Review of a minibinder against a Paenibacillus LpdD-like protein

The surface covered by the binder comprised the target's C-terminal helix, part of a second helix and nearby loops, with hydrophobic side chains set among charged ones. The target was an LpdD-like chaperone-like domain-containing protein from Paenibacillus, and the binder was 65 residues long. Every structure and binding verdict here came from computation, not from experiment.

Target sequence: MTKSFEEALTLEEIEIGRDTLIIIKGGDAHIGAVSIAYLTCHDPVTIDVETTSVPGHKEHLLSERFARHIAMQLLRTVTVVIGIHFDGLQRDEIDMIVRTTENMLEAYLAGKIRADFE

Starting binder: NPKESIEELVKKVKKAYGLKSKKKFNPEKIKKKYPGFIKSLTLSIEEIKEKSPSSLKILKRFLEN

Predicted complex (target, then binder):
């Protein structure tokens, strides 16, 4: 079960100049939410986020938080698209999926910052 | 002018956090990818902690690995 979620979830990046588009999908995926985060101020850093959700989907809770987090960490405009669907999930499986996507995001950030600096 | 370089910003962060990283980095690429860092070049570490803590977090993340 735990190994299946890790293998069933993917994170893809598409660069748009300096800015980035992140696609997180899993299972019988279809788009549930899109969030765009951008800087409105550099001193101090201020991030605004705009989110559109497909009715009946709850991915906006993740996409909004993730977009804000990535924009704060990379200091650029970031769009996050999330489409995750698995049938019959228990609460602990939902929590596991959330933690797995969070871990994927942190791995992405570490690699991105390294690439931007080297 | 010598105190306003990415190299000096990295040195300040290393000293402030006791980091000993010997990682190579590309100052011109960093300026291009993180234009907001330019304002941190003129700030003390204490000012950066207050005004731009994201800059410190990004630099620490790079330097700690």
């Amino acid at each position: 079960m735990t190994k299946s979620f890790e293998e069933a979830l993917t994170l893809e990046e598409i660069e748009i100049g300096r800015d980035t588009l992140i696609i997180i999908k899993g299972g019988d995926a279809h788009i549930g939410a899109v969030s765009i985060a951008y800087l409105t101020c550099h001193d101090p850093v201020t991030i605004d986020v705009e989110t559109t959700s497909v009715p009946g989907h709850k991915e906006h809770l993740l996409s909004e938080r993730f977009a804000r987090h990535i924009a704060m960490q990379l200091l650029r405009t970031v769009t996050v698209v999330i489409g995750i669907h698995f049938d019959g999930l228990q609460r602990d499986e939902i929590d596991m999926i959330v933690r797995t996507t969070e871990n994927m995001l942190e791995a992405y950030l570490a690699g991105k910052i390294r690439a931007d600096f080297e | 002018n010598p105190k306003e370089s990415i190299e000096e910003l990295v040195k300040k962060v290393k000293k402030a956090y006791g980091l000993k990283s010997k990682k190579k980095f590309n100052p011109e690429k960093i300026k291009k990818k993180y234009p907001g860092f330019i304002k941190s070049l003129t700030l003390s570490i204490e000012e950066i902690k207050e005004k731009s803590p994201s800059s410190l977090k990004i630099l620490k993340r790079f330097l700690e690995n």

Each variant was made from, and compared with, the baseline, meaning the best design up to that point. Swaps always refer to binder positions.

1. The first swap was N to W at position 26, a loop residue whose backbone hydrogen-bonded to that of target F117. The result was a large predicted loss, with no reliable placement of the binder. Tryptophan has the same backbone groups, so its bulk or its effect on loop shape was the likelier cause.

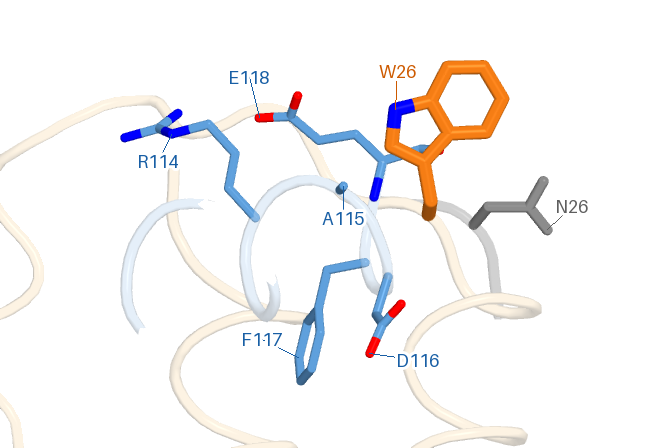
N to W at position 26, overlaid on the baseline pose, with the old side chain gray, the new one orange and target residues R114 to E118 blue. Dashes in these pictures mark polar contacts in a single prediction; the text follows the consensus of the predictions, so the two can differ.

2. This variant combined K to I at position 23, K to A at position 51 and R to F at position 61. In the binder's loops, K23 lay near the like-charged target R114, and K51 grazed target D43, P44 and V45. Binder R61, in helix 5, formed a salt bridge with target E106 and rested against target L109 and I113. The variant scored far below the baseline, and its pose was uncertain. Losing the salt bridge may have contributed, but no swap was isolated.

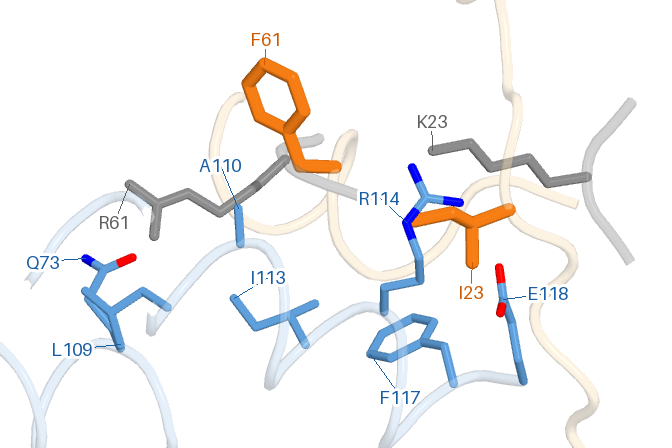
R to F at position 61 and K to I at position 23, on the baseline pose near target L109, I113, R114 and F117.

3. R to G at position 61 removed the side chain that reached target E106, L109 and I113. A large predicted loss followed, and no dependable complex emerged. Glycine offers neither charge nor packing surface, and it may also have loosened the helix.

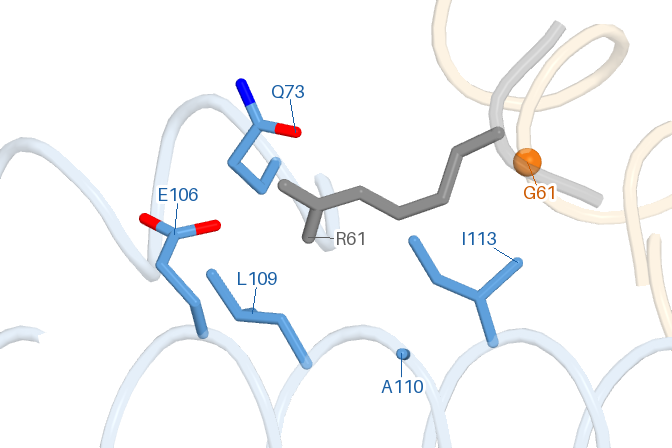
R to G at position 61, on the baseline pose beside target E106, L109 and I113.

4. F to Q at position 62 replaced a helix 5 ring that lay against target R114 and F117. This design scored far below the baseline. Its contacts could not be trusted, but a flexible polar amide was probably a poor substitute for a flat ring beside arginine and phenylalanine.

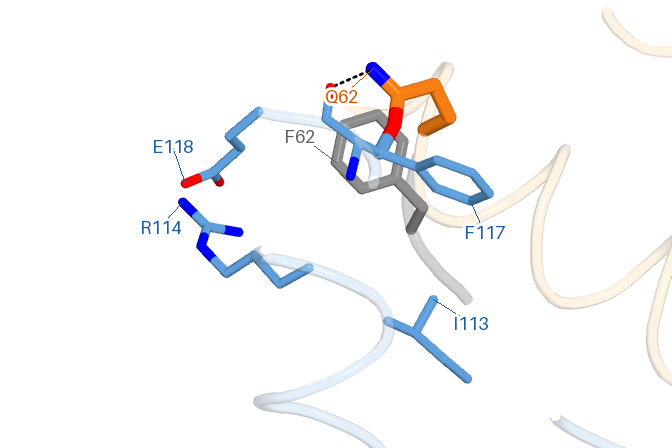
F to Q at position 62, with target I113, R114, F117 and E118.

5. Three swaps came together: I to L at position 30, K to N at position 39 and N to W at position 65. Binder I30, in helix 2, leaned on target F117, while K39 in helix 3 and the terminal N65 brushed target D43 and R114, respectively. The predicted loss was large. With no settled pose, it could not be traced to any one swap.

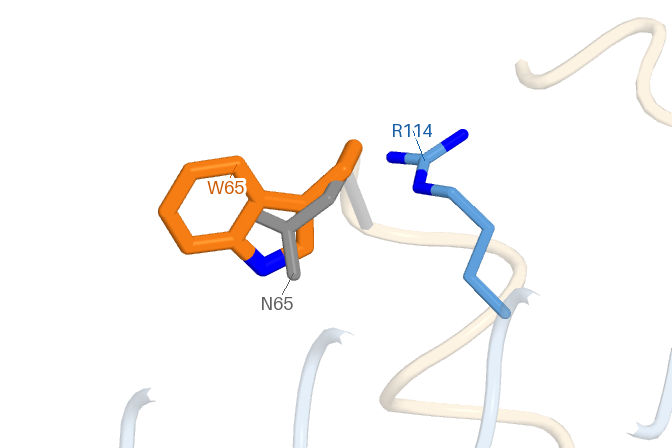
N to W at position 65, on the baseline pose next to target R114.

6. R to W at position 61 put a large aromatic ring where arginine had met target E106, L109 and I113. The variant scored far below the baseline and lacked a credible binding mode. Alongside the glycine and phenylalanine variants, this suggested that the site needed a positive charge on a long, flexible stem.

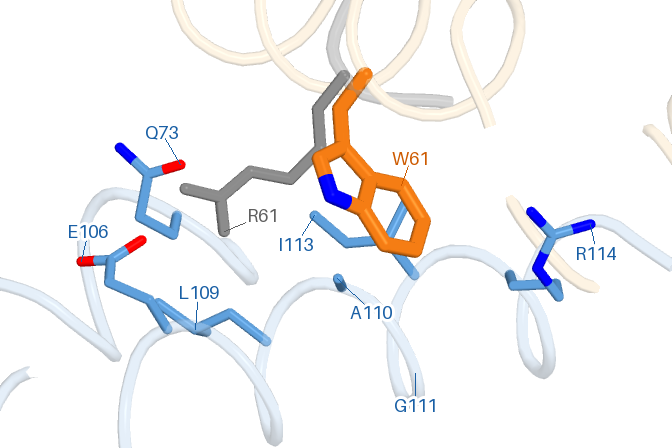
R to W at position 61, on the baseline pose among target Q73, E106, L109 and I113.

7. S to Y at position 54 enlarged a helix 5 residue that sat against target M72. It brought a large predicted loss and left the binder's placement unresolved. There may have been too little room for a ring where serine had fitted.

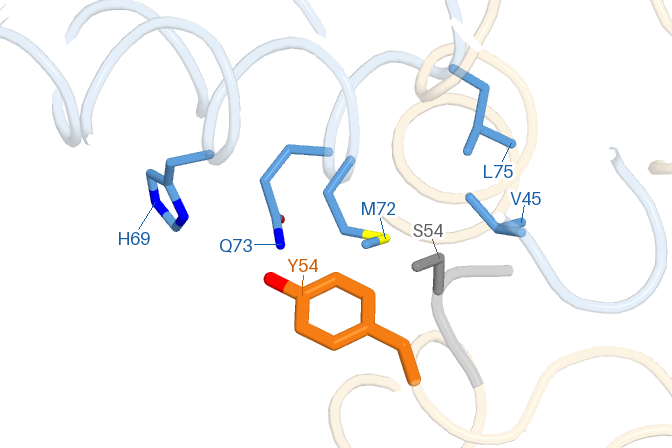
S to Y at position 54, on the baseline pose near target V45, H69 and M72.

8. K to R at position 33 altered a helix 2 residue that touched target D116 and made a backbone hydrogen bond to target R18. This gave a predicted gain and became the baseline. Arginine kept both contacts and added a salt bridge with target D116, although it also approached the positive target K112. Its broad guanidinium group pairs well with carboxylates, which probably outweighed that repulsion.

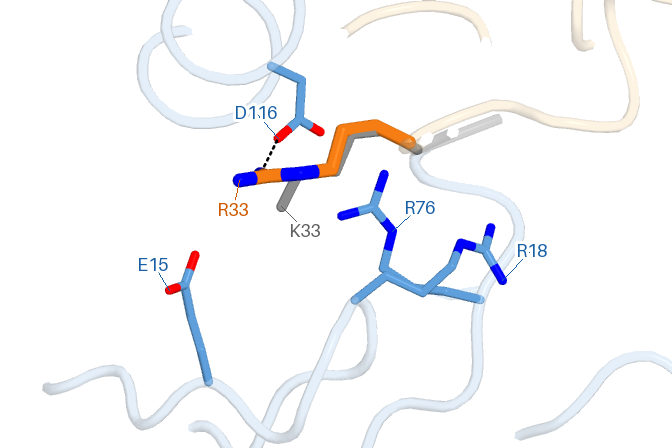
K to R at position 33, with target E15, R18, R76 and D116.

9. The swaps were K to E at position 20, G to Q at position 36 and N to Q at position 65. Binder K20, in a loop, and G36, in helix 3, had no lasting target contact, and binder N65 only skimmed target R114. The combination scored far below the baseline, without a reliable pose. The old contacts did not explain this, though replacing glycine may have disturbed the local backbone.

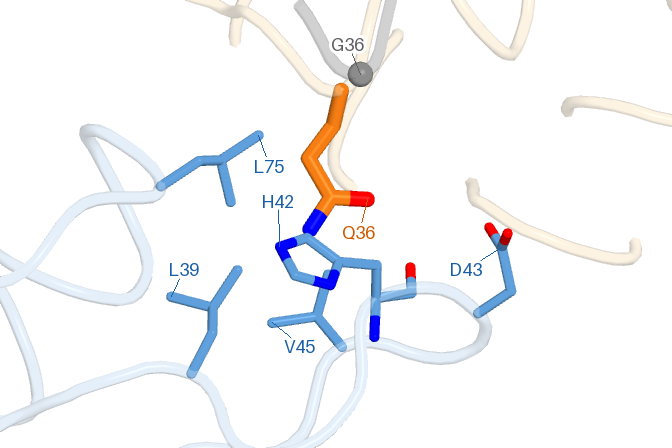
G to Q at position 36, on the baseline pose near target H42, D43, V45 and L75.

10. I to S at position 38 and S to Y at position 40 accompanied N to Q at position 65. Neither helix 3 residue, I38 or S40, had engaged the target consistently, while binder N65 grazed target R114. The variant scored above the baseline, and all three swaps were carried forward. Binder Y40 hydrogen-bonded to target D43, binder Q65 did so to target R114 and the backbone of target A110, and binder F62 gained contact with target E118. The longer side chains plausibly brought polar groups within reach, although the credit could not be divided.

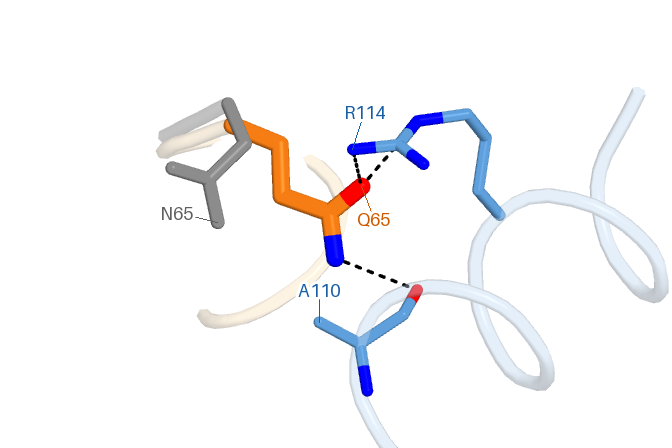
N to Q at position 65, with target A110 and R114.

11. Next came Y to F at position 40, F to V at position 62 and Q to N at position 65. Binder Y40 and Q65 had made the hydrogen bonds just described, and binder F62 had rested on target R114, F117 and E118. A large predicted loss resulted, with no trustworthy arrangement of the chains. Removing the hydroxyl, losing the ring and shortening the amide could each have played a part.

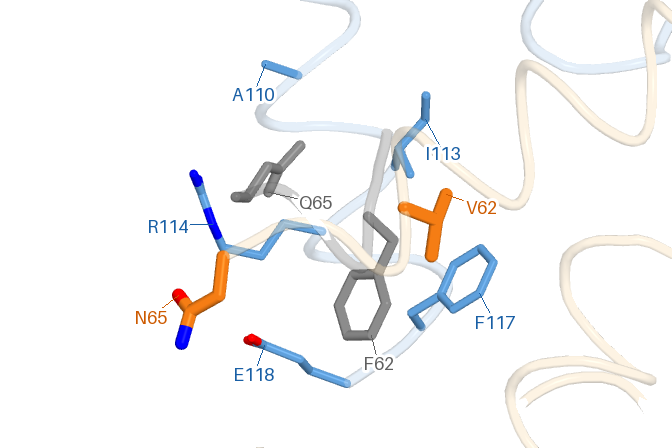
F to V at position 62 and Q to N at position 65, on the baseline pose beside target A110, R114 and F117.

12. K to A at position 14 and Y to F at position 17, both in helix 1, joined K to E at position 20. None of the old residues had a persistent partner on the target. The set produced a predicted gain and became the baseline. The new residues also lacked regular target contacts, but binder Q65 now nestled against target A110. An indirect effect through fold or overall charge was possible, though the contacts left the cause open.

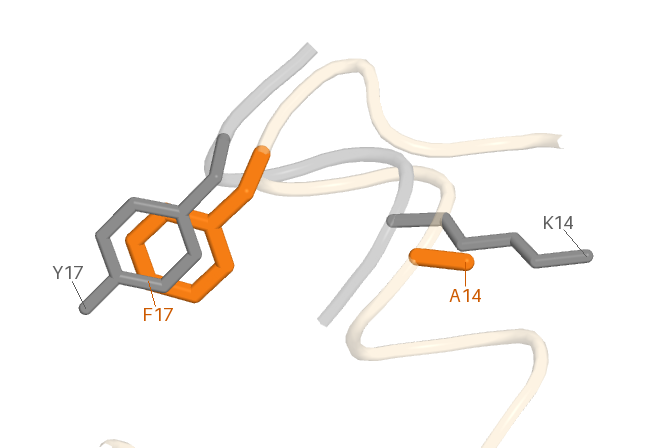
K to A at position 14 and Y to F at position 17, with no target residue near enough to draw.

13. This variant carried F to L at position 25, I to R at position 30 and F to M at position 62. All three old residues met target F117, the loop residue F25 only lightly by now, and binder F62 also touched target R114 and E118. It scored far below the baseline and could not be placed with confidence. Removing two rings and adding a charge probably disrupted the hydrophobic cluster around target F117.

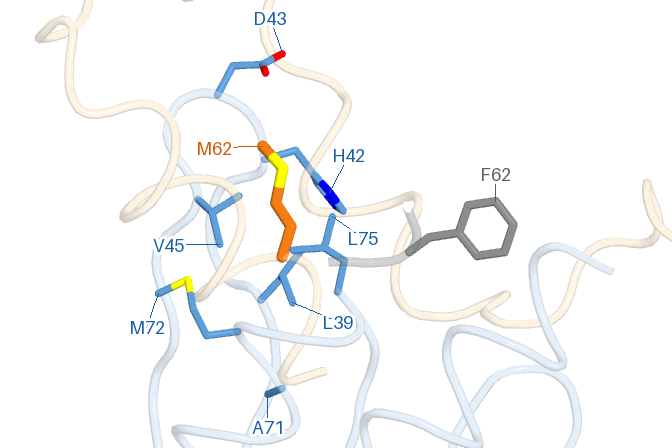
F to M at position 62, overlaid on the baseline pose, with target residues including D43, V45, M72 and L75.

14. The swaps were R to V at position 33, Y to N at position 34 and K to E at position 39. Binder R33 had salt bridges to target E15 and D116, and binder K39 had one to target D43. The loop residue Y34 lay against target L74, D116 and F117 and hydrogen-bonded to target R76 and D116. Together the swaps caused a large predicted loss. Binder V33 still touched target R18 and D116 but formed no salt bridge, binder N34 merely brushed target F117, and binder E39 and Y40 no longer engaged target D43. Some packing was gained elsewhere, but apparently too little to offset the lost polar network and tyrosine ring.

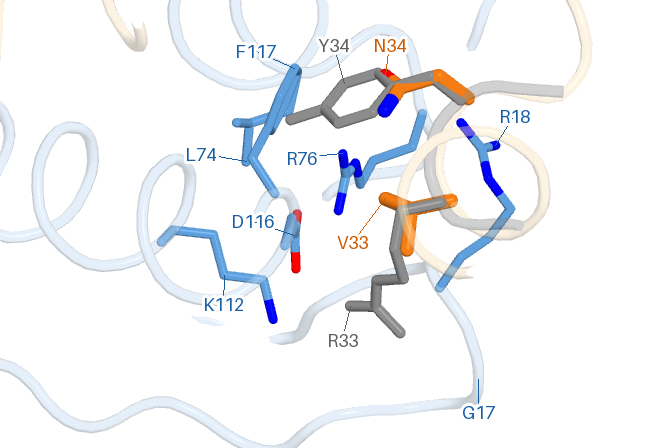
R to V at position 33 and Y to N at position 34, with target R18, L74, R76, D116 and F117.

15. K to A at position 24 trimmed a loop residue in only glancing contact with target E118. The design scored far below the baseline. Alanine had no regular partner, binder K29 stopped packing against target D116, and binder K39 and Y40 lost their bonds to target D43. These distant changes suggested a shift in how the binder sat, which the faint original contact did not explain.

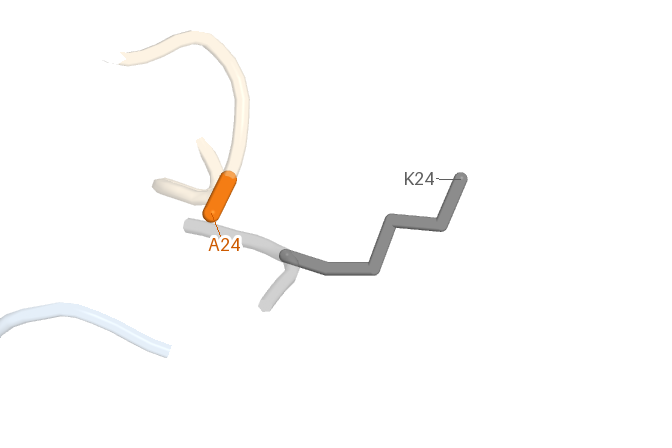
K to A at position 24, with no target residue within drawing range.

16. S to L at position 52 changed a loop residue that lightly touched target H42, D43 and V45. The outcome was a predicted gain, and the swap was kept. Leucine itself made no sustained target contact. Binder S54 gained a hydrogen bond to the backbone of target V45, binder F37 settled against target F117, and binder Y34 moved from target L74 to L75. Meanwhile binder R33 lost its salt bridge with target E15, and binder I58 left target Q73. Leucine may have acted by reshaping the loop leading into helix 5.

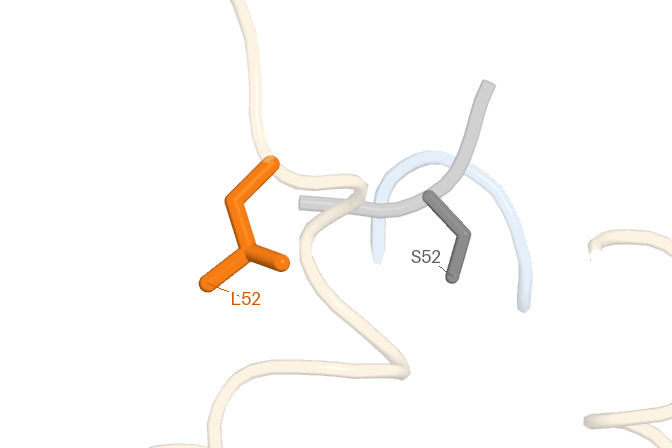
S to L at position 52, with the old binder overlaid on the new pose and no target residue close enough to show.

Variant 16 was the best design overall and scored far above the start, carrying the swaps from variants 8, 10, 12 and 16.

Final binder: NPKESIEELVKKVAKAFGLESKKKFNPEKIKKRYPGFSKYLTLSIEEIKEKLPSSLKILKRFLEQ

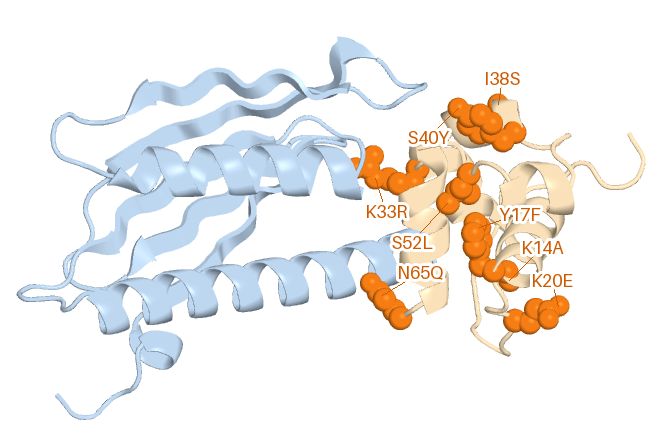
The final complex, with the target pale blue, the binder pale orange and the side chains that differ from the start as orange spheres.

The predictions favored a binder that surrounded target F117 with aromatic and aliphatic side chains, here I30, Y34, F37, I58, L59 and F62. Binder N26 and K29 hydrogen-bonded to the backbone of the same target segment. Around that core, the favored designs had arginine at positions 33 and 61 for target D116 and E106, and tyrosine at position 34 for hydrogen bonds to target R76 and D116. Tyrosine at position 40 and glutamine at position 65 reached target D43 and A110, although neither was tested alone.

On the evidence of single swaps, the predictions favored keeping binder K24, R61 and F62 and avoiding bulky rings at positions 26 and 54. Less certainly, the combined swaps argued against adding charge to the cluster around target F117 or removing the partners of target D116 and D43.